Antibody Fv substitutions against a cyanobacterial NfeD-like protein

A site made mostly of loops, with charged and nonpolar side chains close together, poses a chemical problem: a binder has to cover the nonpolar groups while compensating any charges that it removes from water. Here that site belongs to an NfeD-like C-terminal domain-containing protein from Cyanophyceae, and the binder is an antibody Fv. All structures and outcomes are computed predictions, untested by experiment.

Target sequence: MSYSNCQGKAVVEREIRPEQKGRVRFRGSWWPARCDEEIIICSGEIVEVVGRCNITLVVQPLGKQQAQEP

Starting design: VH: QVQLVQSGGEVKKPGASVKVSCKASGYLSKYDAISWVRQAPGQGLEWMGWILVKDGSTKYAQKVQGRVSMTIDTHTSTANMELRSLRSDDTAVYYCAKAFYDPYPSGTFRGLNVWGQGTTVTVSS VL: DVVMTQSPLSLPVTLGQPASISCRSSQSLVDSNGNTLLSWFQQRPGQSPRRLIYKVSNRSSGVPDRFSGSGSGTDFTLKISRVEAEDVGVYYCMQVLQTPWTFGGGTKVEIK

A model of the two together, with the target as the first chain:
């Protein structure tokens, strides 16, 4: 079972929280996005798209990025 | 997922200082804090304090206030805890742990969701 | 400081049987938003603690469903529905409502 055909990098537009979808810009379009880790990914961060469930992208943080400040 | 890797164990004499490091491999956000917890041999867990990733602000437990300093280097994702004027009752395993701060709706910590492996500090005369 | 009191201190248990651990706080752990800020940790022999449960009843990722938490206000319970050999260790409750953050004294679970 896979999230096939949905890989690459995206930019977070509305921050992603545990149990709460955010929004990312991915390949020129806006997508709802979630992360299944217990973290908050702030607006402006670059994330890895690792899958898709329905219209929602599943993303992971790029593990070596420092936290961004508003 | 974040992993916390701590520096190796140390043996110290009373009156000395010790610095324990805690390196995060993975993402730390501005909403995270690094907390330090110690465990004396055969005893329970004792919270020592935390440091916020966002701005390096700290809160220390009263029992160690004045003897402890916590820092974080966001460039290397490394937190350090220094405990000065060591006493024999400071002999313990020292853990770093990540505290997730959930700012919505009004900000709360969810406890310590990731723990380091522990660093044994032995203080003997 | 918020005092956290666990009972029992030692809990010998037979494999496959349920276990129940109590934790009481000296004051309510409910914040202004109605969240109850009580966590449970497991420390297996020779290992770091790991979080089992946060906000009373929410299991952390990867924690088996035989672990459940309940309670409100000042009285909390961790239950293991069927104890397995890997559940041996010391269990701690913890409050994060206010600093200093405080742990219960621990409950040692061991197989009879």
């Amino acid at each position: 079972m896979s999230y096939s055909n949905c890989q690459g990098k995206a930019v977070v537009e509305r921050e992603i929280r545990p149990e709460q979808k955010g929004r990312v810009r991915f390949r020129g379009s806006w997508w709802p996005a979630r992360c299944d880790e217990e973290i908050i990914i702030c607006s402006g961060e670059i994330v890895e798209v690792v899958g898709r469930c329905n219209i929602t992208l599943v993303v992971q943080p790029l593990g070596k990025q420092q936290a961004q400040e508003p | 997922q974040v992993q916390l890797v701590q520096s190796g164990g140390e043996v110290k004499k009373p009156g000395a200082s010790v610095k324990v490091s805690c390196k995060a491999s993975g993402y730390l956000s501005k909403y995270d804090a690094i907390s330090w917890v110690r465990q004396a041999p055969g005893q329970g867990l004792e919270w020592m304090g935390w440091i916020l990733v966002k701005d390096g602000s700290t809160k220390y437990a009263q029992k160690v206030q004045g003897r402890v300093s916590m820092t974080i280097d966001t460039h290397t994702s490394t937190a350090n805890m220094e405990l000065r004027s060591l006493r024999s009752d400071d002999t313990a395993v020292y853990y770093c742990a990540k505290a997730f701060y959930d700012p919505y709706p009004s900000g709360t910590f969810r406890g310590l969701n990731v723990w380091g492996q522990g660093t044994t500090v032995t203080v003997s005369s | 400081d918020v005092v956290m009191t666990q009972s029992p201190l030692s809990l010998p248990v037979t494999l496959g049987q349920p276990a129940s651990i109590s934790c009481r706080s000296s004051q309510s752990l409910v914040d202004s938003n109605g969240n109850t800020l009580l966590s449970w940790f497991q420390q297996r022999p020779g290992q770091s603690p790991r979080r089992l449960i946060y906000k009373v009843s929410n299991r952390s990722s990867g924690v088996p469903d035989r672990f459940s938490g309940s309670g409100s206000g000042t009285d909390f319970t961790l239950k293991i529905s069927r104890v397995e050999a890997e559940d041996v260790g010391v269990y701690y409750c913890m409050q994060v409502l206010q600093t200093p953050w405080t742990f219960g004294g621990g409950t040692k679970v061991e197989i009879k």

Numbering is sequential along each chain and follows no antibody scheme. Binder residues are marked VH or VL.

The first step combines VH phenylalanine 100 to tyrosine with VH arginine 110 to threonine, and predicted affinity falls. These substitutions add a hydroxyl to CDR-H3 and remove a positive charge from it. Neither the starting design nor the variant is placed reliably on the target, so contacts cannot explain the loss, and the two effects cannot be separated.

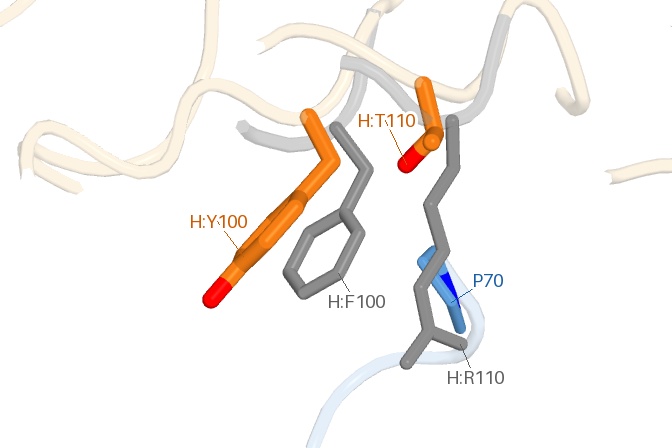
VH phenylalanine 100 to tyrosine and arginine 110 to threonine, with the old binder overlaid on the new pose, old side chains gray, new ones orange and target Pro70 blue. Only one of the repeated predictions is pictured each time, with dashes for its possible hydrogen bonds; a bond that most other predictions lack is treated as absent in the text.

Changing VL tyrosine 54 to arginine in the starting design is predicted to weaken binding. A flexible cation replaces an aromatic ring in the framework, but the binding mode stays too uncertain to suggest a cause.

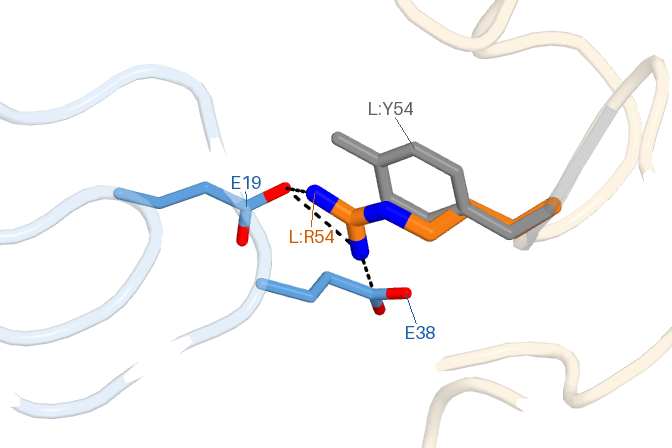
VL tyrosine 54 to arginine with target Glu19 and Glu38, the old binder overlaid on the new pose.

With VH leucine 28 to valine, predicted affinity is about the same. The shorter CDR-H1 side chain makes no consistent contact with the target, and leucine is retained.

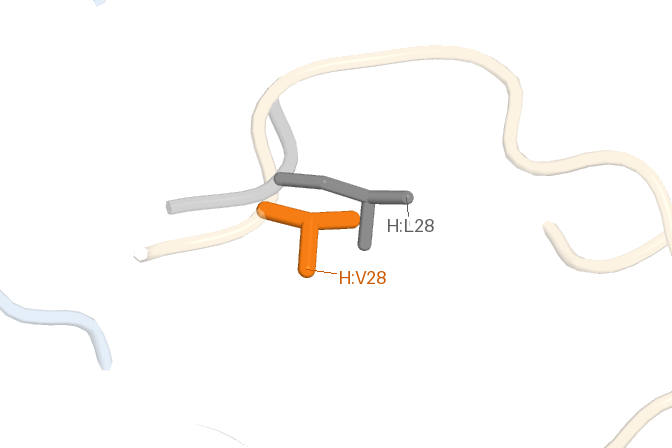
VH leucine 28 to valine, with no target residue near enough to draw.

VH tyrosine 27 to histidine makes the design less likely to bind, by the model. This CDR-H1 ring becomes smaller and more polar, but neither version yields a dependable complex to interpret.

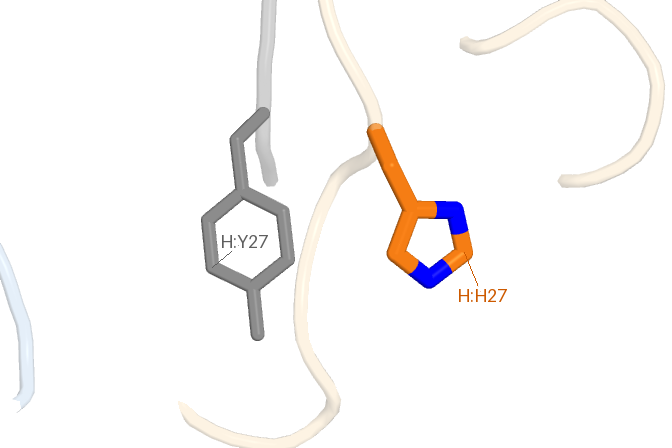
VH tyrosine 27 to histidine, the old binder overlaid on the new pose, with no target residue in drawing range.

In the same loop, VH tyrosine 31 to arginine leaves predicted binding essentially unchanged. The placement of the Fv is unresolved with either residue, and the starting sequence remains the best design so far.

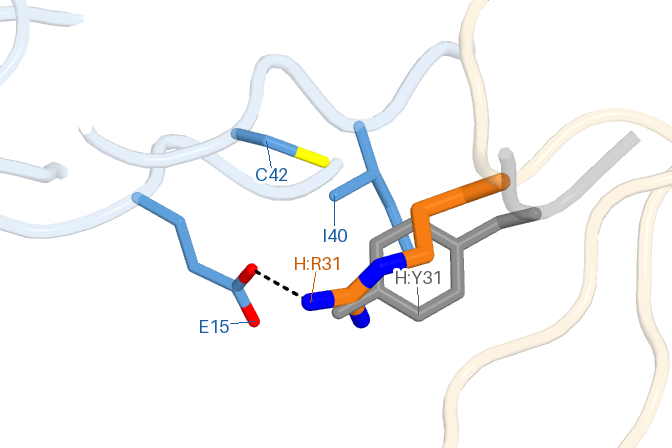
VH tyrosine 31 to arginine, shown with target Glu15, Ile40 and Cys42.

The next step pairs VH glycine 26 to glutamine with VH phenylalanine 100 to leucine, and the modelled interface improves. A defined binding mode now emerges. In CDR-H1, VH Gln26 hydrogen-bonds to target Glu37 and rests against target Pro61. In CDR-H3, VH Leu100 nestles among target Pro18, Glu38, Ile39 and Ile40. Glutamine offers an amide donor that glycine lacks, and leucine may fit this largely aliphatic patch better than a flat ring does, although neither can be credited alone. Both substitutions are carried forward.

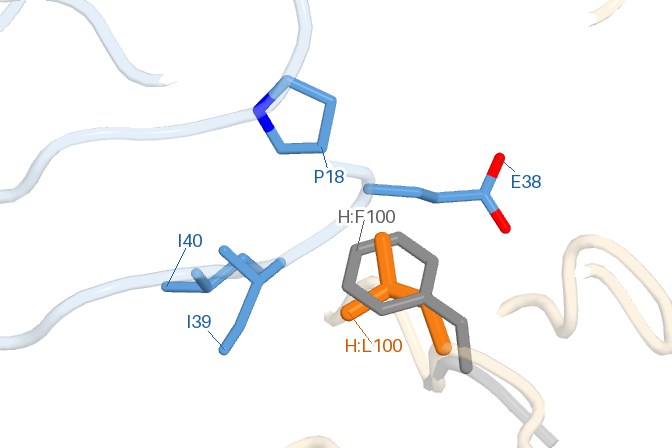
VH phenylalanine 100 to leucine, shown with target Pro18, Glu38, Ile39 and Ile40.

On this background, VH aspartate 102 to asparagine together with VH arginine 110 to threonine is predicted to weaken binding greatly. Beforehand, VH Asp102 forms a salt bridge with target Arg17, while VH Arg110 pairs with target Glu19 and Glu38 and lies against target Pro18 and Glu38. Neutral side chains cannot keep these ion pairs, which plausibly explains why the variant has no settled orientation. The share due to each substitution is unknown, and both are discarded.

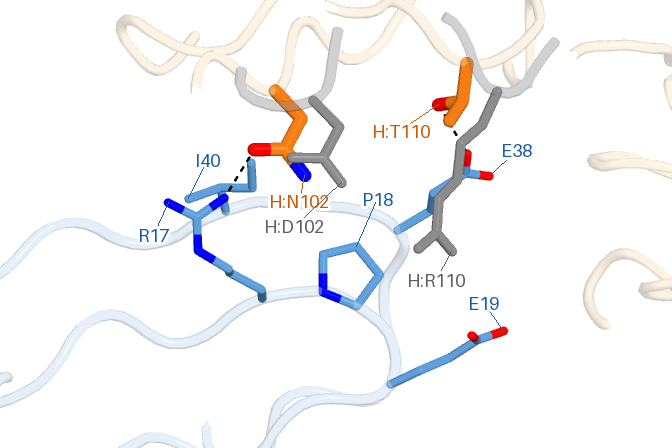
VH aspartate 102 to asparagine and arginine 110 to threonine, with target Arg17, Pro18, Glu19, Glu38 and Ile40.

When VH arginine 110 to alanine is made alone, predicted affinity falls sharply. A methyl group can neither balance the charges of target Glu19 and Glu38 nor cover target Pro18 as a long side chain does, and the complex becomes uncertain. Losing this arginine could therefore account for much of the preceding result, though the replacement there is threonine.

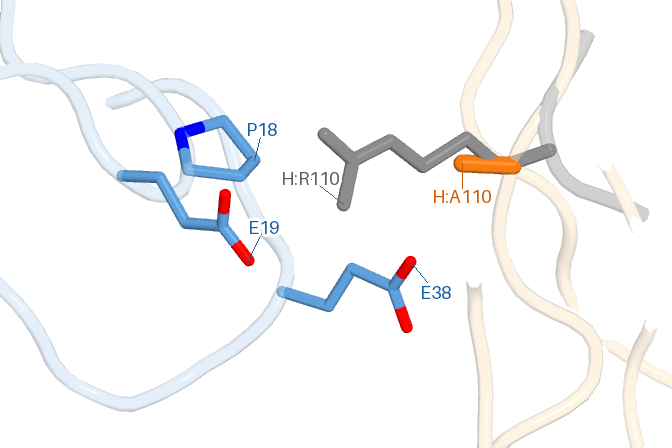
VH arginine 110 to alanine, shown with target Pro18, Glu19 and Glu38.

The modelled interface deteriorates severely with VH leucine 100 to arginine. Leucine's fit against target Pro18, Glu38, Ile39 and Ile40 gives way to an ill-defined arrangement. Despite the nearby glutamate, the patch probably cannot accommodate a long, charged side chain or repay the cost of stripping away its water. Leucine stays.

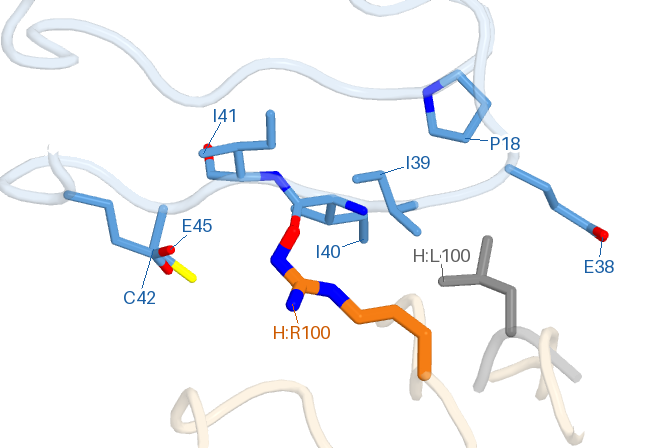
VH leucine 100 to arginine, with target residues including Pro18, Glu38, Ile39 and Ile40.

VH tyrosine 31 to histidine lowers predicted affinity. Tyrosine lies against target Ile40 and Cys42, whereas the histidine variant cannot be positioned with confidence and is dropped. The larger ring likely covers these nonpolar residues better. Arginine made little difference here earlier, but that background had no defined interface to disrupt.

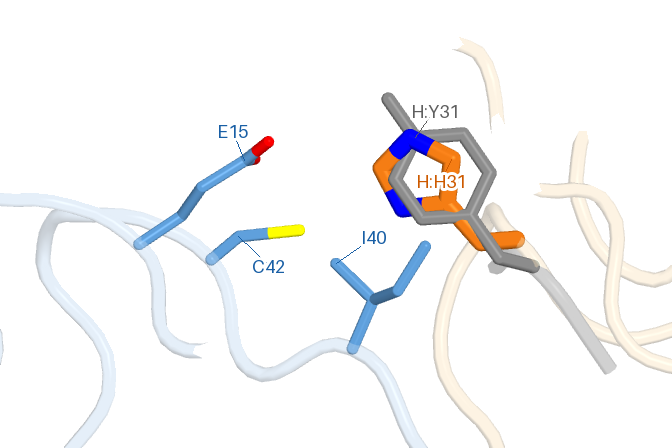
VH tyrosine 31 to histidine, shown with target Glu15, Ile40 and Cys42.

After VL tyrosine 54 to serine, the model finds the design less likely to bind. The tyrosine hydrogen-bonds to target Glu19, and without it the binding mode is unclear. Serine also carries a hydroxyl but is presumably too short to reach. Tyrosine is kept, having been favored over both serine and, on the starting background, arginine.

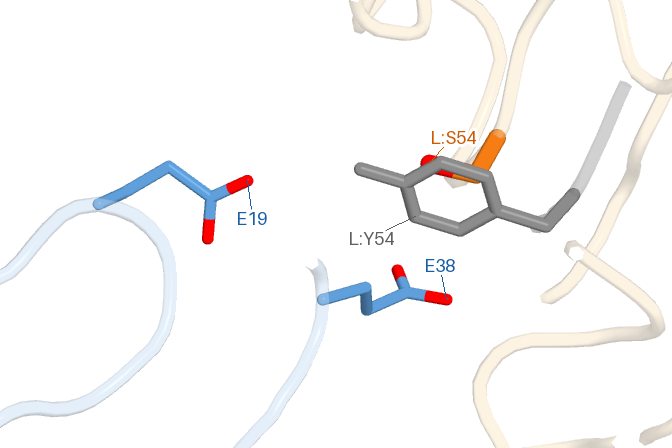
VL tyrosine 54 to serine, shown with target Glu19 and Glu38.

VH aspartate 102 to glutamate is predicted to strengthen binding greatly. The charge is preserved and the side chain grows by one methylene. Yet the salt bridge to target Arg17 disappears, VH Glu102 only grazes target Ile40, and VL Tyr54 loses its hydrogen bond to target Glu19. These contacts do not explain the gain, although they indicate that the salt bridge is dispensable in the model. The variant becomes the best design so far.

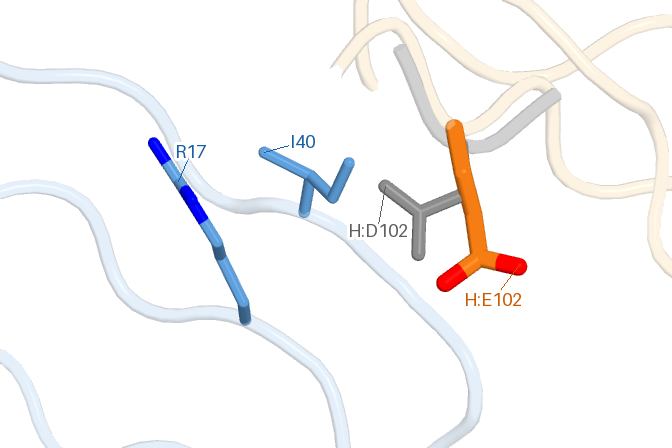
VH aspartate 102 to glutamate, shown with target Arg17 and Ile40.

Predicted affinity falls steeply with VH tyrosine 27 to serine. VH Tyr27 leans on target Lys64 and shares a main-chain hydrogen bond with target Leu62, while serine makes only glancing contact with either. Since serine has the same backbone groups, the ring probably helps hold CDR-H1 where that bond can form. The earlier loss with histidine is also consistent with a preference for tyrosine, which is retained.

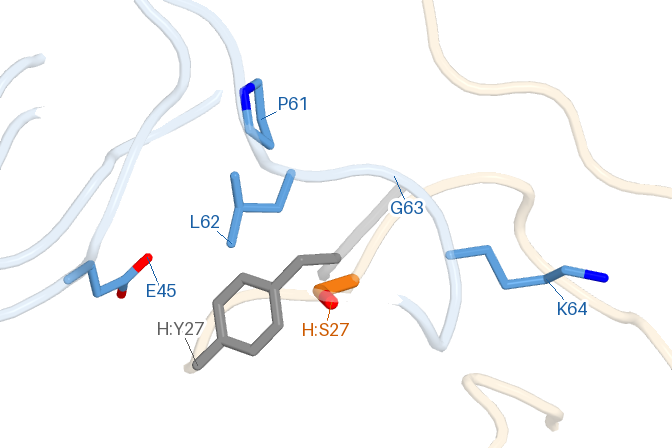
VH tyrosine 27 to serine, with target Glu45, Pro61, Leu62, Gly63 and Lys64.

With VH serine 29 to glycine, the modelled interface improves. Serine sits against target Ile39 and hydrogen-bonds to the backbone of target Ile40, whereas glycine merely brushes them. Elsewhere, the backbone of VH Val2 gains a hydrogen bond to target Glu37. Glycine's small size and conformational freedom may let CDR-H1 and the neighboring VH amino terminus settle more favorably, outweighing the local losses. The substitution is carried forward.

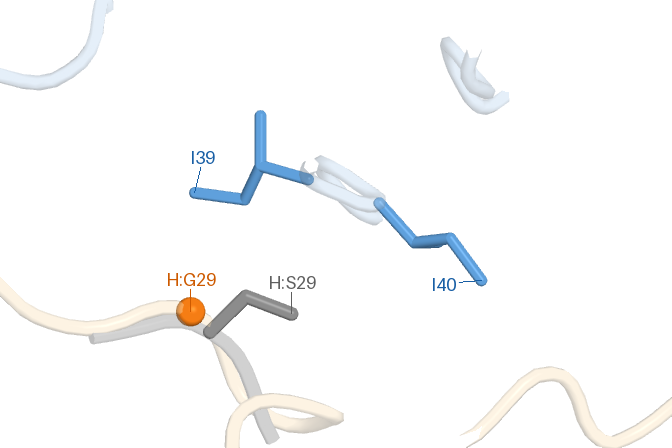
VH serine 29 to glycine, shown with target Ile39 and Ile40.

VH lysine 30 to asparagine has no appreciable effect on predicted affinity. Lysine rests against target Cys42, and the shorter, neutral asparagine only skims target Cys42 and Glu45. The lysine contact thus appears to contribute little, and the substitution is not adopted.

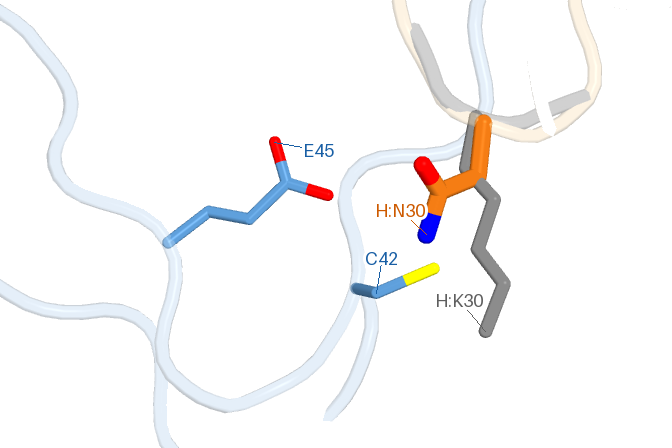
VH lysine 30 to asparagine, shown with target Cys42 and Glu45.

The best design overall carries four VH substitutions: glycine 26 to glutamine, serine 29 to glycine, phenylalanine 100 to leucine and aspartate 102 to glutamate. VL is unchanged. By the model, this design is far more likely to bind than the starting one, and its interface is predicted with confidence.

Final design: VH: QVQLVQSGGEVKKPGASVKVSCKASQYLGKYDAISWVRQAPGQGLEWMGWILVKDGSTKYAQKVQGRVSMTIDTHTSTANMELRSLRSDDTAVYYCAKALYEPYPSGTFRGLNVWGQGTTVTVSS VL: DVVMTQSPLSLPVTLGQPASISCRSSQSLVDSNGNTLLSWFQQRPGQSPRRLIYKVSNRSSGVPDRFSGSGSGTDFTLKISRVEAEDVGVYYCMQVLQTPWTFGGGTKVEIK

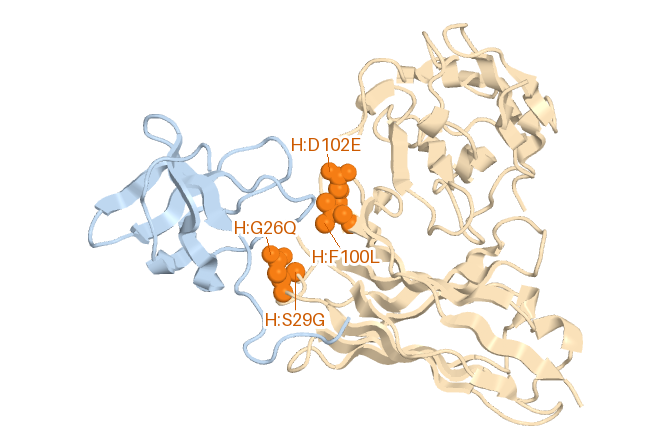
The whole final complex, with the target pale blue, the binder pale orange and side chains that differ from the start as orange spheres.

The predictions favor a binder whose CDR-H3 pairs nonpolar packing with a well-placed positive charge. VH position 100 is best served by an aliphatic leucine against target Pro18, Glu38, Ile39 and Ile40, and VH position 110 by an arginine reaching target Glu19 and Glu38. Around these, VH Lys98 hydrogen-bonds to the backbone of target Glu38, which also forms a hydrogen bond with VH Asn113 and a salt bridge with VL Arg51, although no step tests these supporting residues. VL position 54 favors tyrosine, whose hydrogen bond to target Glu19 is present again in the final complex.

In CDR-H1, the predictions favor tyrosine at VH position 27, against target Leu62 and Lys64, and at VH position 31, over target Ile40 and Cys42. VH Gln26 supplies an amide for target Glu37, though its benefit is seen only together with VH Leu100. Glycine at VH position 29 and glutamate at VH position 102 are preferred even though their direct contacts are slight, so a residue's own contacts are an incomplete guide to its value. The changes to avoid, by the model, are shrinking the interface tyrosines, placing arginine in the nonpolar patch at VH position 100, and removing the long cationic side chain at VH position 110.